The last residue of this target chain is an isoleucine, a greasy side chain at the very tip of the protein, and the starting antibody closes around it with both its heavy and light chains. Just before it come a lysine, a proline and an aspartate, so a binder here has to handle oil and both signs of charge within a few residues.

The target is a DUF5625 domain-containing protein from Morganellaceae, and the binder is an antibody Fv. Everything below, structures and outcomes alike, was computed by a model that scores predicted interfaces; nothing was measured.

Target sequence: MKVLQAHERFKNWRNIIIFMSCTLLMACSKYIDIYKPIDVSKSGQSVKFDFEISKEGNYQFALLFDTGDDYDEMKRRFKLFGSIYESGVKSPVSLRLVRNGQIFFDEKINAGGYGWGRAFYYGEKFINTAAREIKTLELPPGGYSAVITTLEDVPAFNGIESFVEFTYYDPKI

Starting Fv, the first incumbent: VH: EVQLQQSGAELVKPGASVKLSCTASGFTSTSYSIHWVKQRPEKGLEWIGRIYLGSGSTKYDPKFQDKATITADTSSNTAYLQLSSLTSEDTAVYYCAGTYYSLLLYWGQGTTLTVSS VL: DIQMTQSPASLSASVGETVTITCRASGNIGFFLAWYQQKQGKSPQLLVYNAFLLADGVPSRFSGSGSGTQYSLKINSLQPEDFGSYYCQHYYSSPVTFGGGTKLEIK

Structure prediction before any mutation:
Amino acid sequence: MKVLQAHERFKNWRNIIIFMSCTLLMACSKYIDIYKPIDVSKSGQSVKFDFEISKEGNYQFALLFDTGDDYDEMKRRFKLFGSIYESGVKSPVSLRLVRNGQIFFDEKINAGGYGWGRAFYYGEKFINTAAREIKTLELPPGGYSAVITTLEDVPAFNGIESFVEFTYYDPKI
Amino acid sequence: EVQLQQSGAELVKPGASVKLSCTASGFTSTSYSIHWVKQRPEKGLEWIGRIYLGSGSTKYDPKFQDKATITADTSSNTAYLQLSSLTSEDTAVYYCAGTYYSLLLYWGQGTTLTVSS
Amino acid sequence: DIQMTQSPASLSASVGETVTITCRASGNIGFFLAWYQQKQGKSPQLLVYNAFLLADGVPSRFSGSGSGTQYSLKINSLQPEDFGSYYCQHYYSSPVTFGGGTKLEIK
């Protein structure tokens, strides 16, 4: 009687631990979505963040530009962002990754083109963005520090809310 | 420039399997996806699924998850759609489409599959 | 999963008329909506992307509008080459889904 109760209680704890571990792993791989505001209209603007990779895979850094919600303004902004046929106004940035205290990646990237649409909540605000790739990288497990820095003034982007996105890359389409 | 060439028409019996092909040319990298779309006679377009050439990752509409298997050979830039346990409901034109910035910009000519006894 | 409801299913119109086709998404897809044209016996072709941007070679008599869950395709001054089928499609999430289509026929 007591042994059967202990066995059932042990099974319950093991299942809870397995469930928590699966939930954590799914959250890490499924919800690595980091969004940091950046002003791409001004040179020398920096975004810094740390993250842990537990599962090797493809990860992407992107620039997201708020499209606005006014139809005529969106048309104007999409001319600025570019199209699938034209790169638009470039956003020169640098990306530095340090992995386990060692430089893993350090390049200047002239980000251009329109890559996809991305909608998300930032705080309680629902934001529709046009996205363009900075870099897609295969990242081994480890502790990382990322710094993204704007390299030039780009006055055309003044007043447009922008973000750096970092996410596990598995294209929706 | 970018072109998608599909395999020829197929006439098959119920219960069989078939493997359709879609060969891409003019892409400059493997950072694109090939999608498969079904169109039955006098019906609309149905998305089956896609394969991302950069990693081999697949996604399917749940309706087709037990019917369709999408594979690719990146060395030949060819995607395949395998359909199993064929029935008359599988009689359709099957399109492949290639992505550019998350849009189905490039379409193959379609492959007609007829399942008939 | 997001479903697209397209209307009307069929539409008769004369050359020179203006027509509007609508799509409703079952959830917010922002501006991640495309329109495709399919002429009889041909593959679909991209017509509009991001709800309102025209693909290359598409005449300016075509226009797309909408956001959130409600979208429209408008064709001004219909030409003989505009008759065929039209499909909306979202690309907000997987699975991708198409609207049921609109067959545009000459009156």
């Amino acid at each position: 009687m007591k042994v059967l109760q202990a066995h059932e209680r042990f099974k319950n704890w093991r299942n809870i631990i397995i469930f928590m571990s699966c939930t954590l792993l799914m959250a890490c791989s499924k919800y690595i979505d980091i969004y940091k505001p950046i002003d791409v209209s001004k040179s020398g603007q920096s975004v810094k963040f740390d993250f842990e990779i537990s599962k090797e895979g493809n990860y992407q850094f992107a620039l997201l530009f708020d499209t606005g919600d006014d139809y005529d303004e969106m048309k104007r902004r999409f001319k600025l962002f570019g199209s699938i046929y034209e790169s638009g106004v470039k956003s020169p940035v640098s990306l530095r990754l340090v992995r386990n205290g060692q430089i893993f990646f350090d390049e200047k990237i002239n980000a251009g083109g329109y890559g996809w649409g991305r909608a998300f909540y930032y705080g309680e605000k629902f934001i529709n963005t046009a996205a363009r790739e900075i870099k897609t990288l295969e990242l081994p497990p480890g502790g990382y520090s990322a710094v993204i820095t704007t390299l030039e003034d780009v006055p055309a982007f003044n007043g447009i809310e922008s973000f750096v996105e970092f996410t596990y890359y598995d294209p929706k389409i | 420039e970018v072109q998608l060439q599909q395999s020829g028409a197929e006439l098959v019996k119920p219960g069989a399997s078939v493997k359709l092909s879609c060969t891409a040319s003019g892409f400059t990298s493997t950072s694109y996806s090939i999608h498969w779309v079904k169109q039955r006679p006098e019906k609309g377009l149905e998305w089956i699924g896609r394969i991302y050439l950069g990693s081999g990752s697949t996604k399917y509409d749940p309706k087709f998850q037990d019917k369709a298997t999408i594979t690719a050979d990146t060395s030949s830039n060819t995607a395949y759609l395998q359909l199993s346990s064929l029935t008359s409901e599988d009689t359709a034109v099957y399109y492949c489409a290639g992505t550019y910035y998350s849009l189905l910009l490039y379409w193959g000519q379609g492959t007609t599959l007829t399942v008939s006894s | 999963d997001i479903q697209m409801t397209q209307s009307p299913a069929s539409l008769s119109a004369s050359v020179g008329e203006t027509v509007t086709i609508t799509c409703r998404a079952s959830g917010n897809i922002g501006f991640f909506l495309a329109w495709y044209q399919q002429k009889q016996g041909k593959s679909p072709q991209l017509l509009v992307y991001n709800a309102f941007l025209l693909a290359d070679g598409v005449p300016s008599r075509f226009s797309g509008s909408g956001s959130g869950t409600q979208y429209s395709l408008k064709i001004n001054s219909l030409q003989p080459e505009d008759f065929g089928s039209y499909y909306c499609q979202h690309y907000y999430s997987s699975p991708v889904t198409f609207g049921g289509g609109t067959k545009l026929e000459i009156k």

Numbering runs sequentially along each chain; H: and L: mark the antibody's heavy and light chains, and residues without a prefix belong to the target. That terminal isoleucine is I173. Nearby, H:R50 and H:K59 formed salt bridges with D170. The light chain covered a second greasy patch, Y71, M74 and F78, and the strand around G117 to A119.

The first variant was H:S102N + L:G30Q + L:N50L. H:S102, in CDR-H3, packed against W116 and I173; L:G30, in CDR-L1, only grazed N128; L:N50, in CDR-L2, packed on F78 and Y114 and hydrogen-bonded to Y114. The modelled interaction got weaker, so the incumbent stayed. H:N102 kept I173 but lost W116, L:Q30 reached A119, and L:L50 kept its packing without the hydrogen bond, which fits leucine's nonpolar side chain. H:R50 also lost its salt bridge with D170.

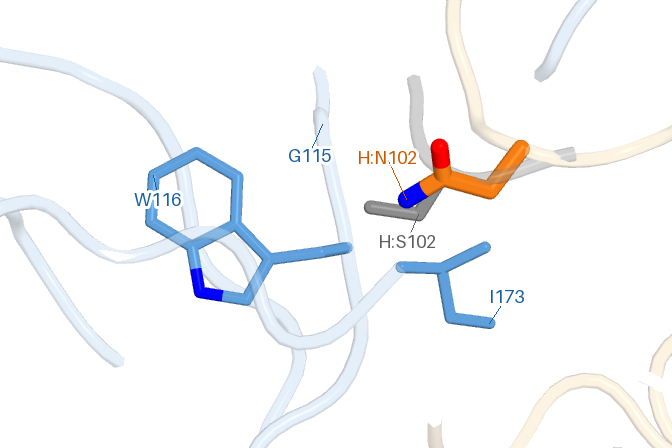
H:S102N near G115, W116 and I173, with the old side chain in gray, the new one in orange and target residues in blue. Each close-up shows one of several predicted models, with close polar atoms joined by dashes; the description keeps to bonds found in a majority of the models.

Next came H:S57K + H:K59H + L:D56H. In CDR-H2, H:S57 hydrogen-bonded to D170 and H:K59 formed a salt bridge with it; in CDR-L2, L:D56 packed on Y85 and bonded to it through its backbone. This variant was also predicted to bind less well and was dropped. H:K57 packed on P171 instead, H:H59 made only marginal contact, and L:H56 kept both old contacts. H:R50's salt bridge went too, so weaker charge pairing with D170 is a likely factor.

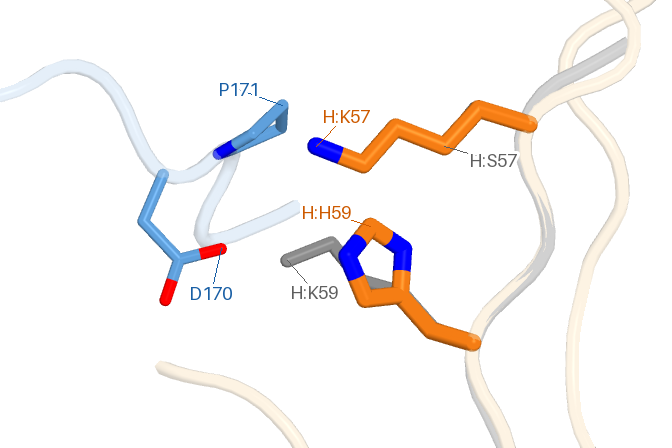
H:K59H and H:S57K beside D170 and P171, with the old binder laid onto the new pose.

The third variant, H:S102Q + L:F32E, returned to H:S102 and its contacts with W116 and I173. L:F32, in CDR-L1, packed along G117, R118 and A119. This time the modelled interaction got stronger, and the variant became the incumbent. H:Q102 stayed on W116 and hydrogen-bonded to Y169. L:E32 still packed on G117 and R118, while its side chain bonded to the backbone of A119 and formed a salt bridge with K172. A negative charge facing that lysine probably helped, though the two substitutions were not separated.

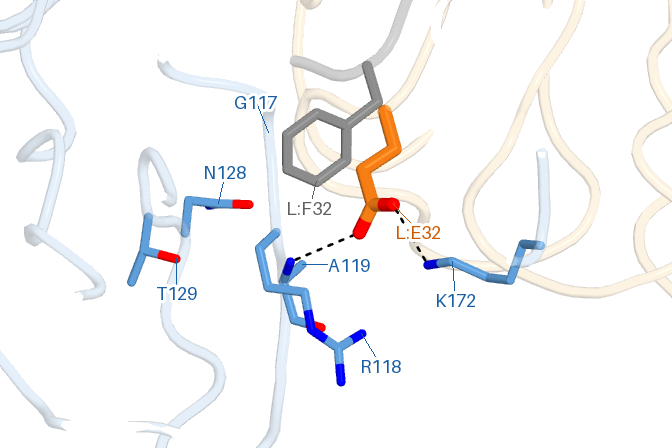
L:F32E among G117, R118, A119, N128, T129 and K172.

Then H:L103V + L:Y91T + L:S94T was tried. H:L103, in CDR-H3, packed on I84 and Y114. In CDR-L3, L:Y91 packed on I173 and made a backbone hydrogen bond to K172, while L:S94 had no steady contact. The prediction improved again, and all three substitutions were carried forward. H:V103 kept I84 only, L:T91 kept both of its contacts, and L:T94 now packed on K172. These small shifts, some of them losses, don't clearly explain the gain.

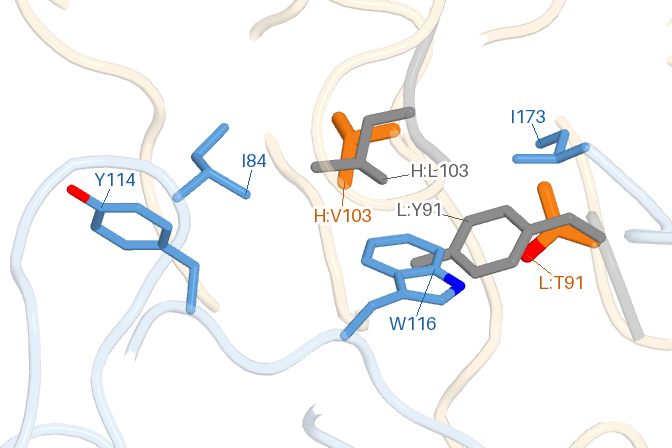
L:Y91T and H:L103V around I84, Y114, W116 and I173.

H:H35F + L:E32P + L:F52N followed. H:H35, in CDR-H1, packed on I173; L:E32 held A119 and K172 as described; L:F52, in CDR-L2, lay across Y71, M74, K75 and F78. The modelled interaction became much weaker, and the incumbent held. H:F35 stayed on I173, but L:P32 touched only G117 and L:N52 merely brushed Y71 and K75. Proline has no charge to offer K172, and asparagine is a poor replacement for a greasy ring, so either change may have hurt.

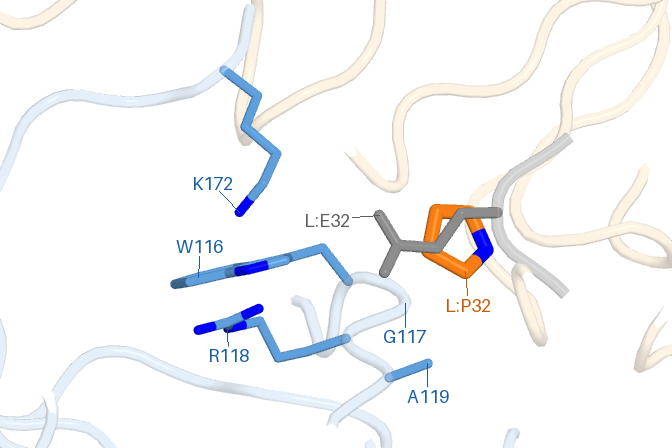
L:E32P near W116, G117, R118, A119 and K172.

H:H35W + L:N50Y tested a larger ring against I173 and replaced L:N50, which by now packed on F78 and W116 and hydrogen-bonded to the backbone of G117. The computed result was weaker, and the variant was set aside. H:W35 still packed on I173. L:Y50 hydrogen-bonded to T67 and packed on T67, F78 and G117. One set of contacts was traded for another, and nothing in them plainly accounts for the drop.

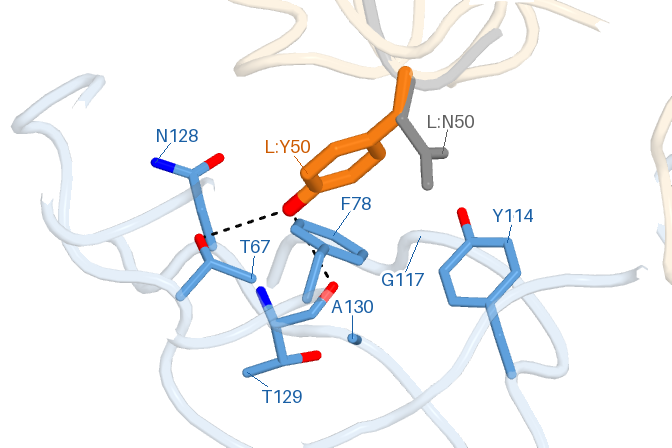
L:N50Y near T67, F78, Y114, G117, N128, T129 and A130.

In H:R50W + L:D56L, the first substitution replaced the arginine that paired with D170 and hydrogen-bonded to the backbone of P171; the second replaced L:D56, at Y85. Predicted binding fell, leaving the incumbent in place. H:W50 packed on P171 and K172 and bonded to the backbone of K172, while L:L56 kept its predecessor's contacts. Tryptophan is uncharged, so the missing salt bridge with D170 is a reasonable suspect.

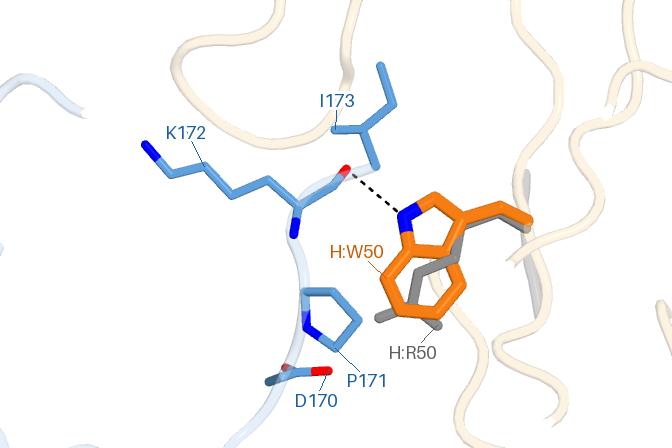
H:R50W beside D170, P171, K172 and I173.

H:G54R + H:S57P + L:F31Y came next. H:G54, in CDR-H2, only grazed N58; H:S57 hydrogen-bonded to D170; L:F31, in CDR-L1, packed on M74 and N128. Again the modelled interaction weakened, and nothing was kept. H:R54 and H:P57 found no steady contact, while L:Y31 held its old ones. Proline's side chain can't replace serine's hydrogen bond, and H:R50 lost its salt bridge with D170 as well.

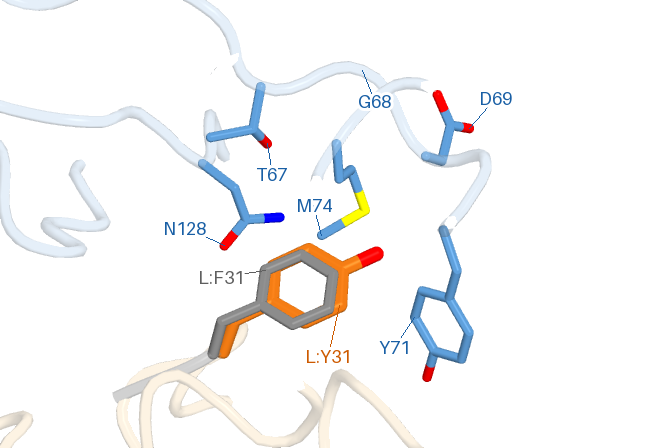
L:F31Y near T67, G68, D69, Y71, M74 and N128.

The light chain alone changed in L:G30P + L:Y49W + L:L53S. L:G30 skimmed A119, F126 and N128; L:Y49, a framework residue, packed on I84 and Y85; L:L53, in CDR-L2, packed on F78. Predicted binding dropped sharply, and the incumbent stood. L:P30 packed on the residues glycine had skimmed, and L:W49 spread over S83, I84, Y114 and G115 but left Y85. L:S53 hydrogen-bonded to Y114 and gave up F78, a plausible cost, since serine is small and polar.

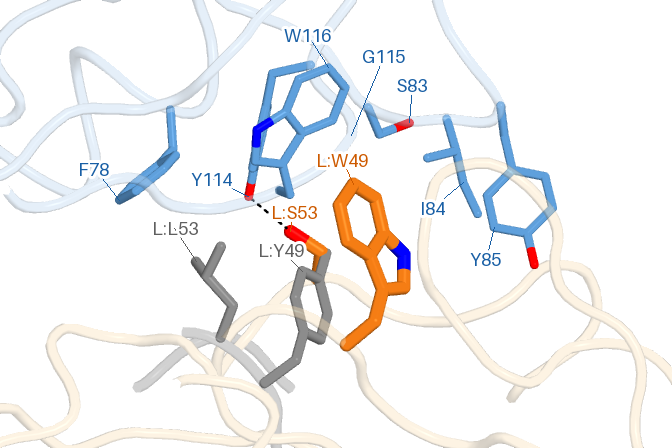
L:Y49W and L:L53S among F78, S83, I84, Y85, Y114, G115 and W116.

L:E32Y + L:Y49F + L:L53M revisited three familiar positions: L:E32 at A119 and K172, L:Y49 at I84 and Y85, and L:L53 at F78. The outcome was another large predicted loss, with no change of incumbent. L:Y32 hydrogen-bonded to the backbone of G117, R118 and A119, L:F49 added S83, and L:M53 stayed on F78. What L:Y32 could not supply was a negative charge for K172, which may explain part of the loss.

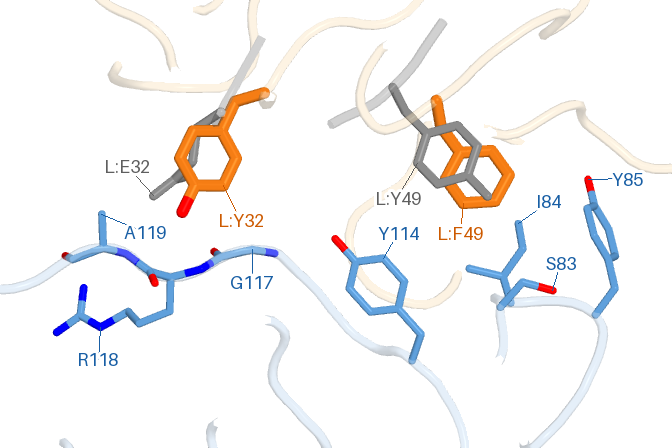
L:E32Y and L:Y49F near S83, I84, Y85, Y114, G117, R118 and A119.

H:R50I + L:D56S + L:Y92F put a greasy side chain in place of the arginine at D170, and serine in place of L:D56 at Y85. It also changed L:Y92, in CDR-L3, which packed on A119 and F126 and made a backbone hydrogen bond to K172. The modelled interaction was far weaker, and the variant was rejected. H:I50 packed on I173, while L:S56 and L:F92 kept the old contacts. Isoleucine can't pair with D170, and H:S57 and H:K59 lost their contacts with it too.

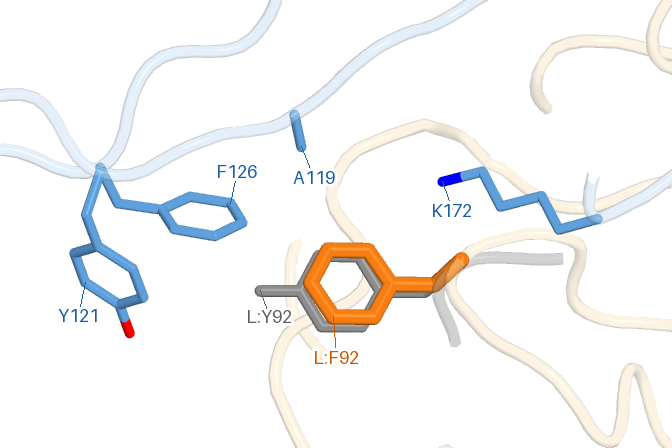
L:Y92F near A119, Y121, F126 and K172.

H:G54S + L:F31I + L:Y92D changed the glycine near N58, the phenylalanine on M74 and N128, and the tyrosine on A119 and F126. It was predicted to bind more weakly, so the incumbent survived. H:S54 gained a hydrogen bond to N58. L:I31 moved to F78 and G117, and L:D92 kept only its backbone bond to K172. Two aromatic rings had gone, and that may have outweighed the new bond.

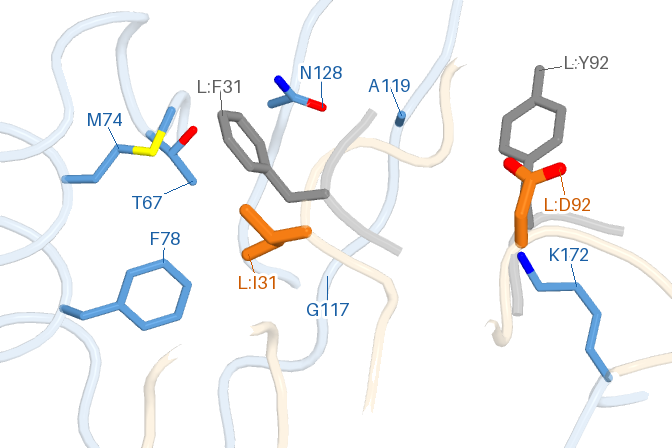
L:F31I and L:Y92D around T67, M74, F78, G117, A119, N128 and K172.

H:S31N + L:L53F + L:S93E changed H:S31, in CDR-H1, which had no steady contact; L:L53, on F78; and L:S93, in CDR-L3, which just grazed K172. The modelled interaction got stronger, and this became the new incumbent. L:F53 spread over Y71, M74, K75 and F78, while H:N31 only brushed Y169 and L:E93 still just grazed K172. The larger aromatic ring is the likeliest contributor, though it was never tested alone.

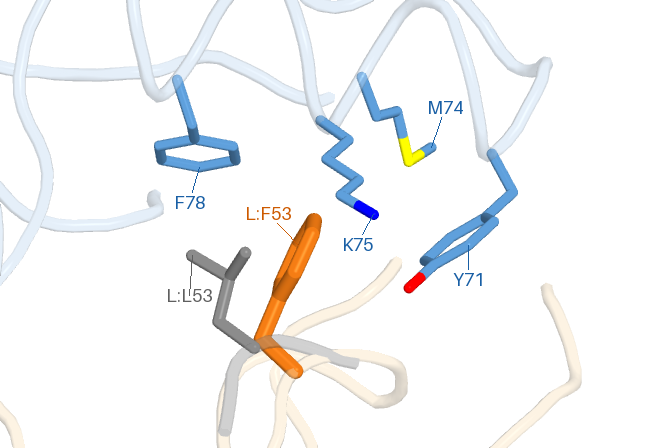
L:L53F over Y71, M74, K75 and F78.

H:Y52L + L:T91S replaced H:Y52, in CDR-H2, which packed on Y169 and P171, and L:T91, which packed on I173 with a backbone bond to K172. Predicted binding was essentially unchanged, and the incumbent was retained. Both new residues kept the contacts of the old ones, which fits the flat result.

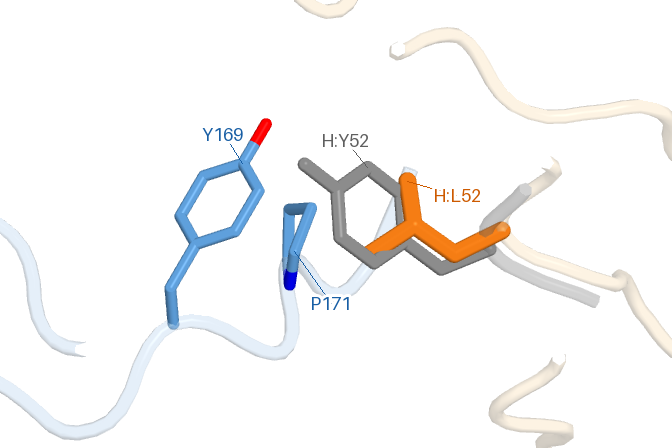
H:Y52L beside Y169 and P171.

H:Y52F + H:L105Q + L:A55L went back to H:Y52 on Y169 and P171, and also changed H:L105, in CDR-H3, and L:A55, in CDR-L2, both of which barely reached Y85. The modelled interaction became much weaker, and the incumbent stayed. H:F52 kept its contacts, H:Q105 remained marginal, and L:L55 packed on Y85. Elsewhere, H:V103 lost I84 and L:F31 lost G117 and R118. Why these shifts occurred isn't clear from the contacts.

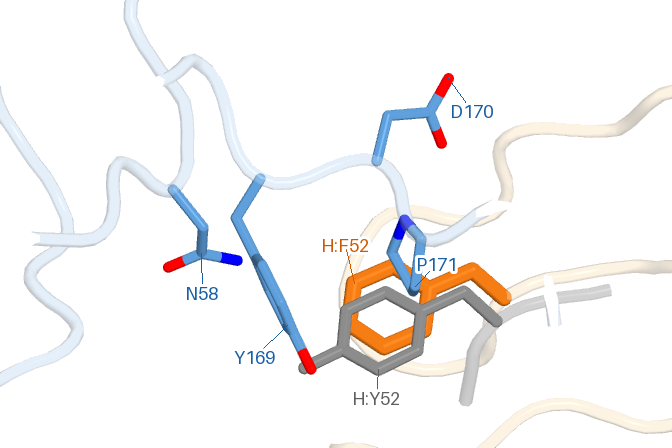
H:Y52F near N58, Y169, D170 and P171.

The overall best was therefore the H:S31N + L:L53F + L:S93E variant, which also carried the substitutions from the two earlier improvements. Its modelled interaction is much stronger than the starting design's.

Final Fv: VH: EVQLQQSGAELVKPGASVKLSCTASGFTSTNYSIHWVKQRPEKGLEWIGRIYLGSGSTKYDPKFQDKATITADTSSNTAYLQLSSLTSEDTAVYYCAGTYYQVLLYWGQGTTLTVSS VL: DIQMTQSPASLSASVGETVTITCRASGNIGFELAWYQQKQGKSPQLLVYNAFFLADGVPSRFSGSGSGTQYSLKINSLQPEDFGSYYCQHTYETPVTFGGGTKLEIK

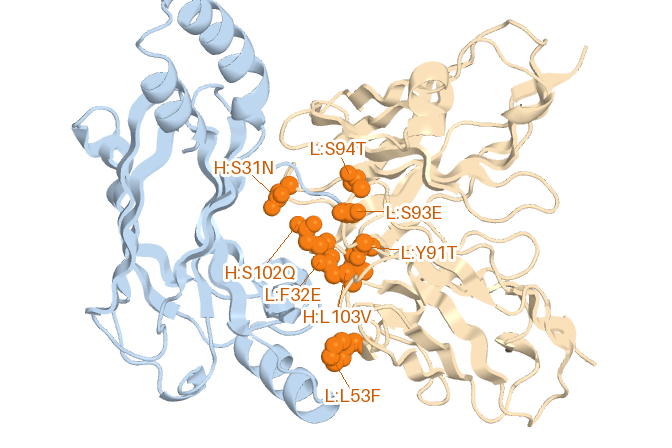
The whole final complex, with the target in pale blue, the binder in pale orange and the side chains that differ from the start as orange spheres.

What does this target want from a binder? Substitutions always came in groups, so these are leanings in the predictions rather than proofs. At D170, they favor positive charge: keep H:R50 and H:K59, with H:S57 hydrogen-bonding alongside, and avoid uncharged replacements for the arginine. At K172, they favor a negative charge from L:32; proline and tyrosine there both came with large losses. Over Y71, M74, K75 and F78, they favor aromatic rings at L:52 and L:53, and serine or methionine at L:53 fared badly in company. L:F31, L:Y49 and L:Y92 are best left alone, since no variant that changed them improved. Around I173, small residues at L:91 appear to suffice, and larger rings at H:35 brought no gain. At H:102, glutamine was part of an improvement and asparagine was not. H:52 remains open: leucine there was neutral in one pairing, and phenylalanine appeared only in a group that failed.